Researcher: The target is a cupin from Pseudomonadota: MTGPVINLDELMFDDVEENGRFTSQRAFIGSRIGARDLGYNLTVLPPGKVQCPFHSHSGEEEMFFILEGEGELRFGDERYPLRPNDVVACPTGGAEVAHQILNTGTRDLRYLAVSTLVDVEACIYPDSGKLSVVAGRPGERGLRHLFRAADAVDYYDGEEGCAPDA

The starting minibinder is: SDDSKADDQVEDQPQTPEEAQAEFAKAVEAAFKWVQAVKEGKGLEAVVELNRKYRKQSKSKLIRRLYRDMIKYLLKKIAEQKAQ

Computed backbone of the complex, before any changes:
């Protein structure tokens, strides 16, 4: 797409994940239509699934707009039902603003995910006690670390894209 | 490589769970400061200096490697930006 407009019904999913409960499809939009400082995608979750673990961002503020289906937002220590036309704010911070969206319905949950973009990002995962550090723009070969305080030995397993191959 | 600087002879020491958690908490603190520095427009050089500071304070081989890898990546990015 070379213009600034796309209809969500015309998107092709380019990020398909199936890993147990972490099952989703995402269609990235912003880069296709000229966005510069915002990232956005259409995310689709089958019943009972989540896109990612419960987490917070230190640099990327996020917004979600619920298009179809039913879900539940876990936000900090609270839970909120989600339905079409709900709008969710996920500001930057620690565990108190950590979030996760679960499809609690019997049909696909569809939502628009929007975020600011940052060159350096840190995410925490309160359920597992992990820290993720990412540097680099989308599509770049960048720095990525993910580890726990007590279990760092397996950090590089599965990091072939970040390993020096030359 | 030059990123290890001379005289870094700190030996690995066993860590108790409390010490490992303290090292992890410092890494979280450092990472939040890196992001904040970028958001405030202080440039990548400021993030390099933060990583150098936290690396000197850490006794964890894994955490020191995080800071070292970040320094190496950031110095490369800074050089690339100046060449453009």
């Amino acid at each position: 797409m070379t213009g600034p407009v796309i209809n969500l019904d015309e998107l092709m999913f380019d990020d398909v994940e199936e890993n147990g409960r972490f099952t989703s499809q995402r269609a990235f939009i912003g880069s296709r239509i000229g966005a510069r400082d915002l990232g956005y995608n259409l995310t689709v979750l089958p019943p009972g699934k989540v896109q990612c673990p419960f987490h917070s961002h230190s640099g990327e503020e996020e917004m979600f707009f619920i298009l179809e289906g039913e879900g539940e937002l876990r936000f900090g220590d609270e839970r909120y039902p989600l339905r079409p036309n709900d709008v969710v704010a996920c500001p930057t911070g620690g565990a108190e603003v950590a979030h996760q969206i679960l499809n609690t319905g019997t049909r696909d949950l569809r939502y628009l995910a929007v975020s600011t973009l940052v060159d350096v990002e840190a995410c925490i995962y309160p359920d597992s006690g992990k820290l993720s550090v990412v540097a680099g723009r989308p599509g770049e070969r960048g720095l990525r670390h993910l580890f726990r305080a007590a279990d760092a030995v397996d950090y590089y397993d599965g990091e072939e894209g970040c390993a020096p191959d030359a | 490589s030059d990123d290890s600087k001379a005289d870094d002879q700190v030996e690995d020491q066993p860590q108790t769970p409390e010490e490992a958690q303290a090292e992890f908490a410092k890494a979280v603190e450092a990472a939040f400061k890196w992001v904040q520095a970028v958001k405030e427009g202080k440039g990548l050089e400021a993030v390099v200096e933060l990583n150098r500071k936290y690396r000197k304070q850490s006794k964890s081989k894994l955490i020191r490697r995080l800071y070292r890898d970040m320094i190496k990546y950031l110095l490369k990015k800074i050089a690339e930006q100046k060449a453009q």

Where do they meet?

Modeller: Binder helices 1 and 3 lie across the target's strands and neighbouring loops, including Val120, Ile124, Leu131, Val133, His145 and Phe147. All structures and outcomes here are computed predictions, not measurements.

Researcher: Call the best binder so far the template. Does swapping its tyrosine 73 to glutamate and lysine 77 to valine reduce predicted affinity?

Modeller: Yes, it does, and the variant has no reliable placement. On helix 3, Tyr73 touches target Ala135, Gly142 and Leu143 and hydrogen-bonds to the Gly136 backbone, while Lys77 pairs with target Glu140. Losing the ring, the salt bridge or both may be responsible.

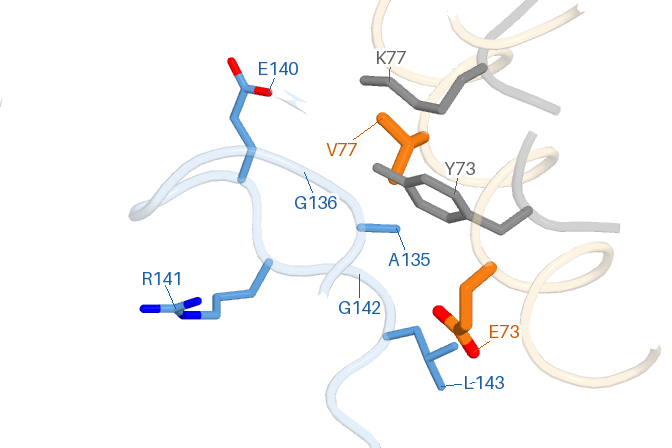
Tyrosine 73 to glutamate and lysine 77 to valine near target Ala135 and Glu140, with old side chains gray, new ones orange and target residues blue. Each close-up shows one of several predicted models, with close polar atoms joined by dashes; some don't hold up in repeat predictions, and the text doesn't count them.

Researcher: Would you expect phenylalanine 32 to tyrosine and arginine 65 to tyrosine to help engagement?

Modeller: No, they should hinder it. On helix 1, residue 32 trades target Gly93 and Ile124 for Ala122, while Tyr65 reaches target His145. The added hydroxyl at 32 may suit that largely nonpolar spot poorly.

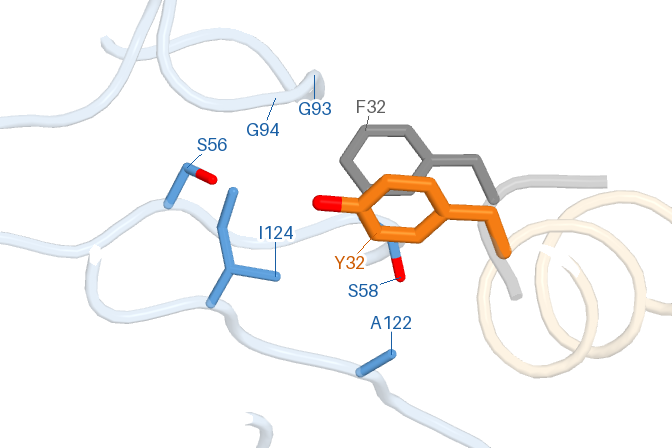
Phenylalanine 32 to tyrosine near target Gly93, Ala122 and Ile124.

Researcher: Should leucine 62 to phenylalanine with methionine 70 to histidine be avoided?

Modeller: Yes, predicted binding drops sharply, leaving the placement uncertain. Leu62 meets target Phe147, and Met70 meets target Ala135 and Leu143. Rigid rings may fit badly where these flexible, oily chains sit.

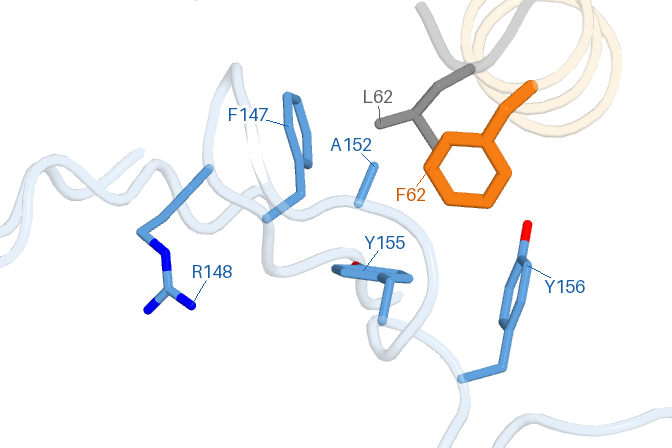
Leucine 62 to phenylalanine, overlaid on the template's pose, near target Phe147.

Researcher: Sort alanine 31 to leucine with aspartate 69 to leucine: stronger, weaker or unchanged?

Modeller: Much weaker in the prediction, with no dependable pose. Ala31 grazes target Ala122 and Val133, so leucine may crowd them. Leu69 cannot make the hydrogen bond that Asp69 forms with target His145.

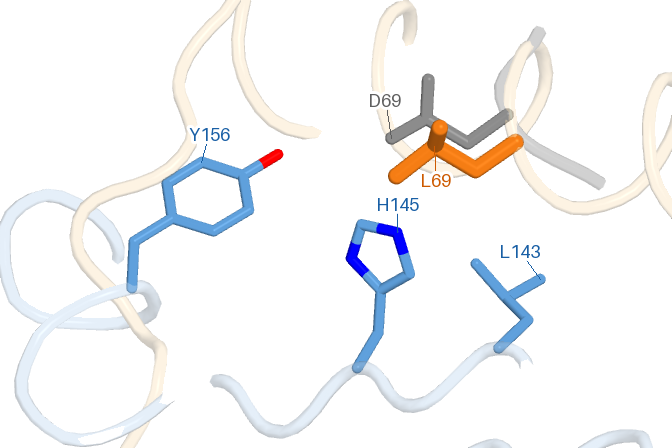
Aspartate 69 to leucine, overlaid on the template's pose, near target His145.

Researcher: Rank valine 35 to glutamine with tyrosine 73 to isoleucine against the template.

Modeller: The template is predicted to bind far more strongly, and the variant docks unconvincingly. Val35 nestles against target Ser58, Val120 and Glu121, where glutamine may be too long and polar. Isoleucine also lacks Tyr73's ring and hydroxyl.

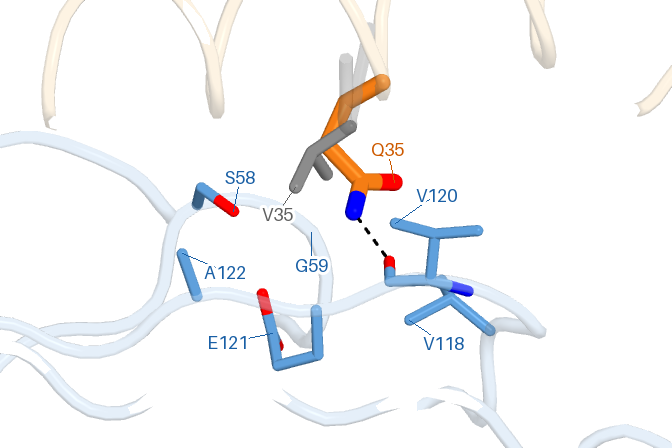
Valine 35 to glutamine near target Ser58, Val120 and Glu121.

Researcher: Where does lysine 39 to leucine with methionine 70 to isoleucine stand?

Modeller: Far behind in predicted binding, without a clear pose. Lys39 only brushes target Ser58, Gly59 and Thr92. Branched isoleucine may not follow Met70's path to target Ala135 and Leu143, though either swap could matter.

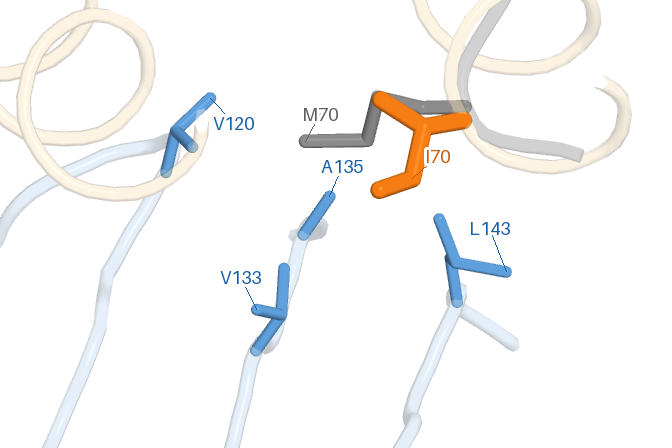
Methionine 70 to isoleucine, overlaid on the template's pose, near target Ala135 and Leu143.

Researcher: Does phenylalanine 24 to aspartate with arginine 65 to glutamate reduce predicted affinity?

Modeller: Yes, greatly, and no trustworthy complex emerges. Phe24 on helix 1 lies between target stretches Gly129 to Leu131 and Phe147 to Ala149. Aspartate would probably leave a cavity and bury a charge. Arg65 has no lasting contact to lose.

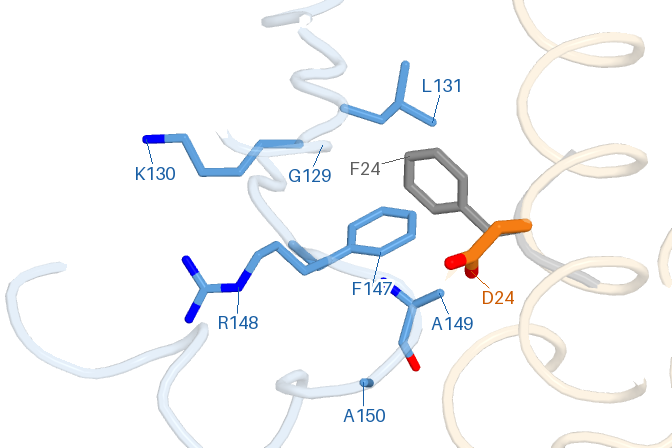
Phenylalanine 24 to aspartate, overlaid on the template's pose, near target Leu131 and Phe147.

Researcher: Would you expect valine 35 to histidine and aspartate 69 to tyrosine to help?

Modeller: No, they should hinder engagement severely, and the docking is unresolved. Histidine may crowd target Val120, while tyrosine removes the carboxylate that partners target His145.

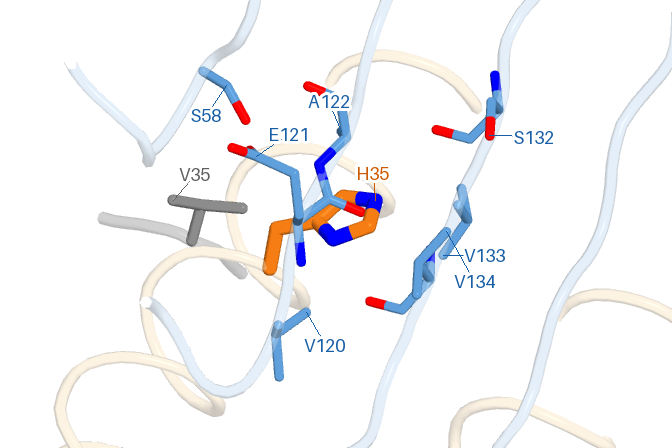
Valine 35 to histidine, overlaid on the template's pose, near target Val120 and Glu121.

Researcher: Should glutamine 21 to methionine with lysine 76 to tryptophan be avoided?

Modeller: Yes, modelled binding falls steeply, with no settled placement. Gln21 merely skims target Ala149 and Lys76 has no persistent partner, so the contacts don't explain this.

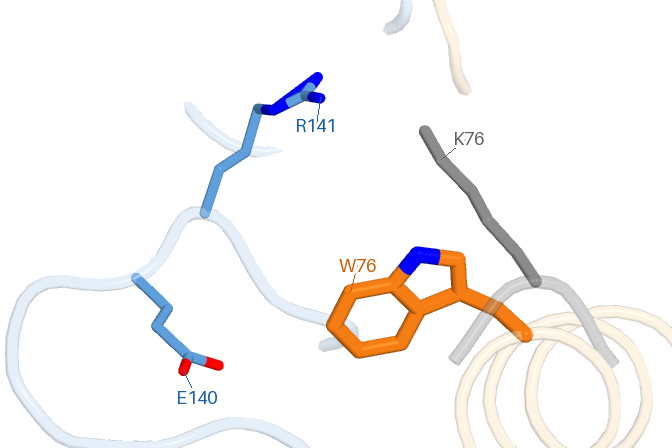
Lysine 76 to tryptophan, overlaid on the template's pose, near target Glu140 and Arg141.

Researcher: How would you sort glutamine 15 to glutamate with leucine 62 to alanine?

Modeller: As a stronger predicted binder, and it becomes the template. Loop residue 15 has no stable contact either way. Ala62 still meets target Phe147, and Lys77 loses its salt bridge to target Glu140. A smaller residue at 62 may let helix 3 settle better, but the contacts show no clear cause.

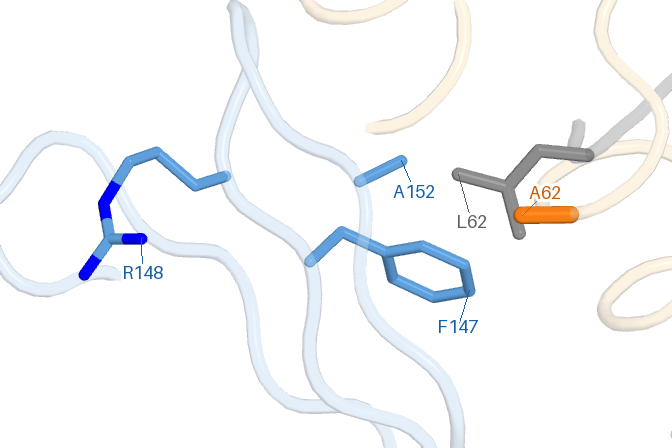
Leucine 62 to alanine near target Phe147.

Researcher: Rank serine 58 to alanine with arginine 65 to valine against this template.

Modeller: The variant is predicted to be far stronger, and both swaps carry forward. Binder loop residue 58 holds no regular contact, and residue 65 still just grazes target His145. Elsewhere, Phe32 gains target Ala122 and Trp34 gains target Val120 and Ala135, while Met70 and Tyr73 release target Leu143. That suggests an indirect benefit through reseating of the helices.

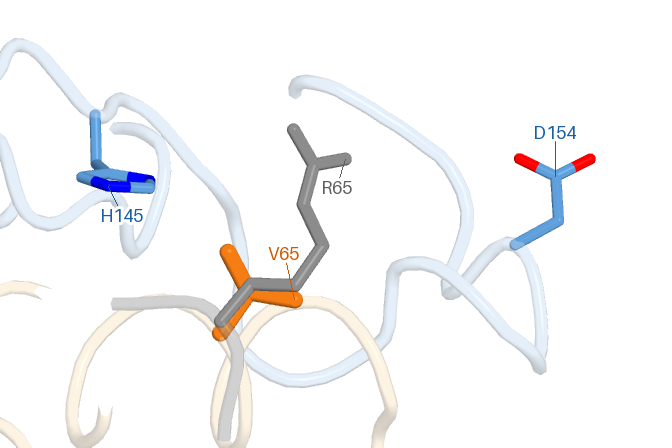
Arginine 65 to valine near target His145 and Asp154.

Researcher: Where does alanine 22 to glutamate with serine 60 to glutamine stand?

Modeller: Ahead in predicted binding, so it becomes the template. Residue 22 stays unengaged. Unlike serine, Gln60 reaches from its loop to hydrogen-bond with the backbone of target Arg148 and Ala150, which plausibly helps. Binder Pro14, Ala62 and Val65 also settle against target Ala150, Phe147 and His145, respectively.

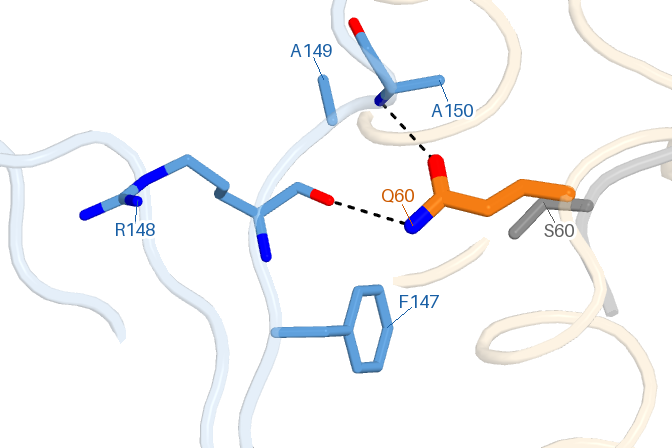
Serine 60 to glutamine near target Arg148 and Ala150.

Researcher: Does phenylalanine 24 to serine with isoleucine 63 to lysine reduce predicted affinity?

Modeller: Yes, drastically, and the pose becomes unreliable. Phe24 and Ile63 both cover target Phe147. A small polar group and a charged chain probably break up that hydrophobic cluster.

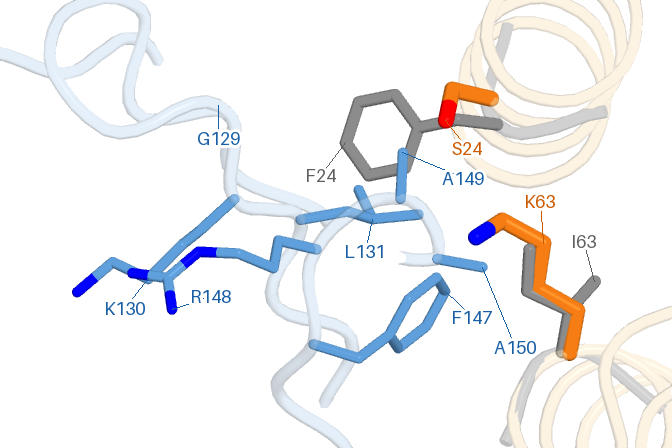
Phenylalanine 24 to serine and isoleucine 63 to lysine, overlaid on the template's pose, near target Leu131 and Phe147.

Researcher: Would you expect glutamate 15 to glutamine and isoleucine 63 to arginine to help?

Modeller: No, they should greatly hinder engagement, with no convincing fit. Glu15 only skirts target Ala152 and Val153, so the likelier problem is putting a charge where Ile63 meets target Phe147.

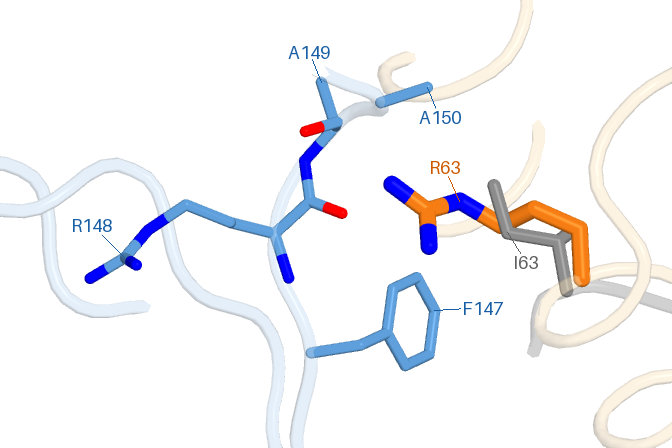
Isoleucine 63 to arginine, overlaid on the template's pose, near target Phe147.

Researcher: Should glutamine 36 to leucine with tyrosine 73 to glutamine be avoided?

Modeller: Yes, computed binding drops heavily and the placement is doubtful. Leucine cannot reproduce Gln36's hydrogen bond to the target's Ser58 backbone. Glutamine lacks the broad ring of Tyr73, which now rests against target Val120 and Ala135.

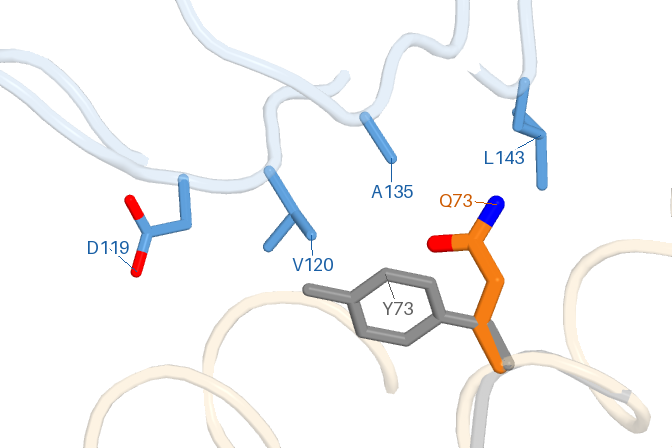
Tyrosine 73 to glutamine, overlaid on the template's pose, near target Val120 and Ala135.

Researcher: Sort glutamate 15 to serine with phenylalanine 32 to tyrosine: stronger, weaker or unchanged?

Modeller: Far weaker as modelled, with no secure pose. Phe32 fits among target Ser58, Gly93, Ala122 and Ile124, whereas Glu15 is peripheral. Both Tyr32 variants lose, suggesting the hydroxyl is unwelcome, though neither isolates it.

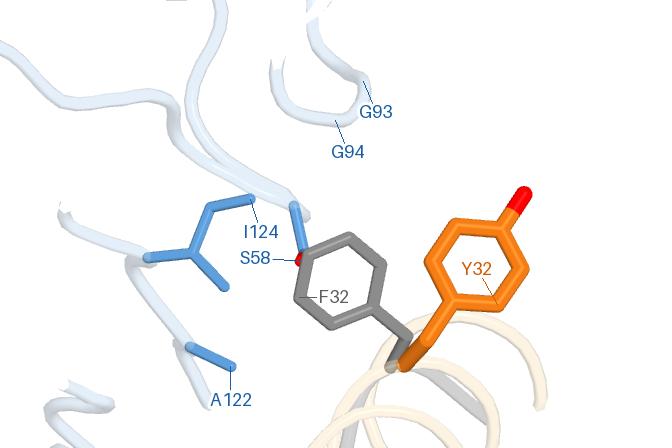
Phenylalanine 32 to tyrosine near target Ser58, Gly93 and Ile124.

Researcher: Rank proline 17 to alanine with phenylalanine 24 to valine against the template.

Modeller: The template is far stronger in the prediction, and the variant's position is unclear. Pro17 touches target Ala152. Valine is hydrophobic but probably too small to span target Leu131 and Phe147 as Phe24 does.

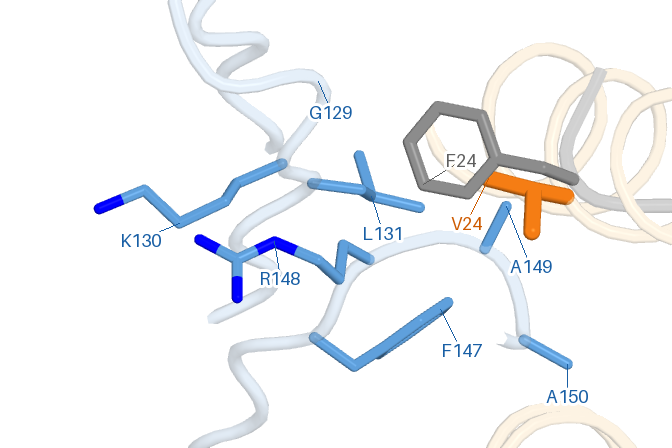
Phenylalanine 24 to valine, overlaid on the template's pose, near target Leu131 and Phe147.

Researcher: Which design is best overall?

Modeller: The one carrying Glu15, Glu22, Ala58, Gln60, Ala62 and Val65, predicted to bind far better than the start: SDDSKADDQVEDQPETPEEAQEEFAKAVEAAFKWVQAVKEGKGLEAVVELNRKYRKQAKQKAIRVLYRDMIKYLLKKIAEQKAQ

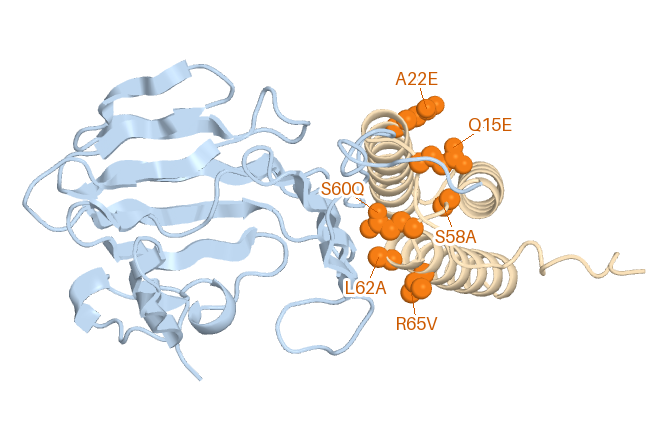
The final complex, with the target pale blue, the binder pale orange and side chains that differ from the start as orange spheres.

Researcher: What does this target want from a binder?

Modeller: The predictions favor a hydrophobic core with hydrogen bonds around its edge. On helix 1, that means a large ring at 24 for target Leu131 and Phe147, phenylalanine at 32 for target Ile124, and Trp34 and compact Val35 for target Val120. On helix 3, it means oily Ile63 and Leu66 for target Phe147, and Tyr73 for target Ala135. Binder Gln36, Lys39 and Gln60 bond to the target's backbone, and Asp69 to its His145. Small nonpolar residues suit 62 and 65.

Because the swaps come in pairs, each position's role is an inference. Still, the predictions argue against shrinking 24, charging 63, adding a hydroxyl at 32, enlarging 35 with a polar group, or replacing Asp69, Met70 or Tyr73.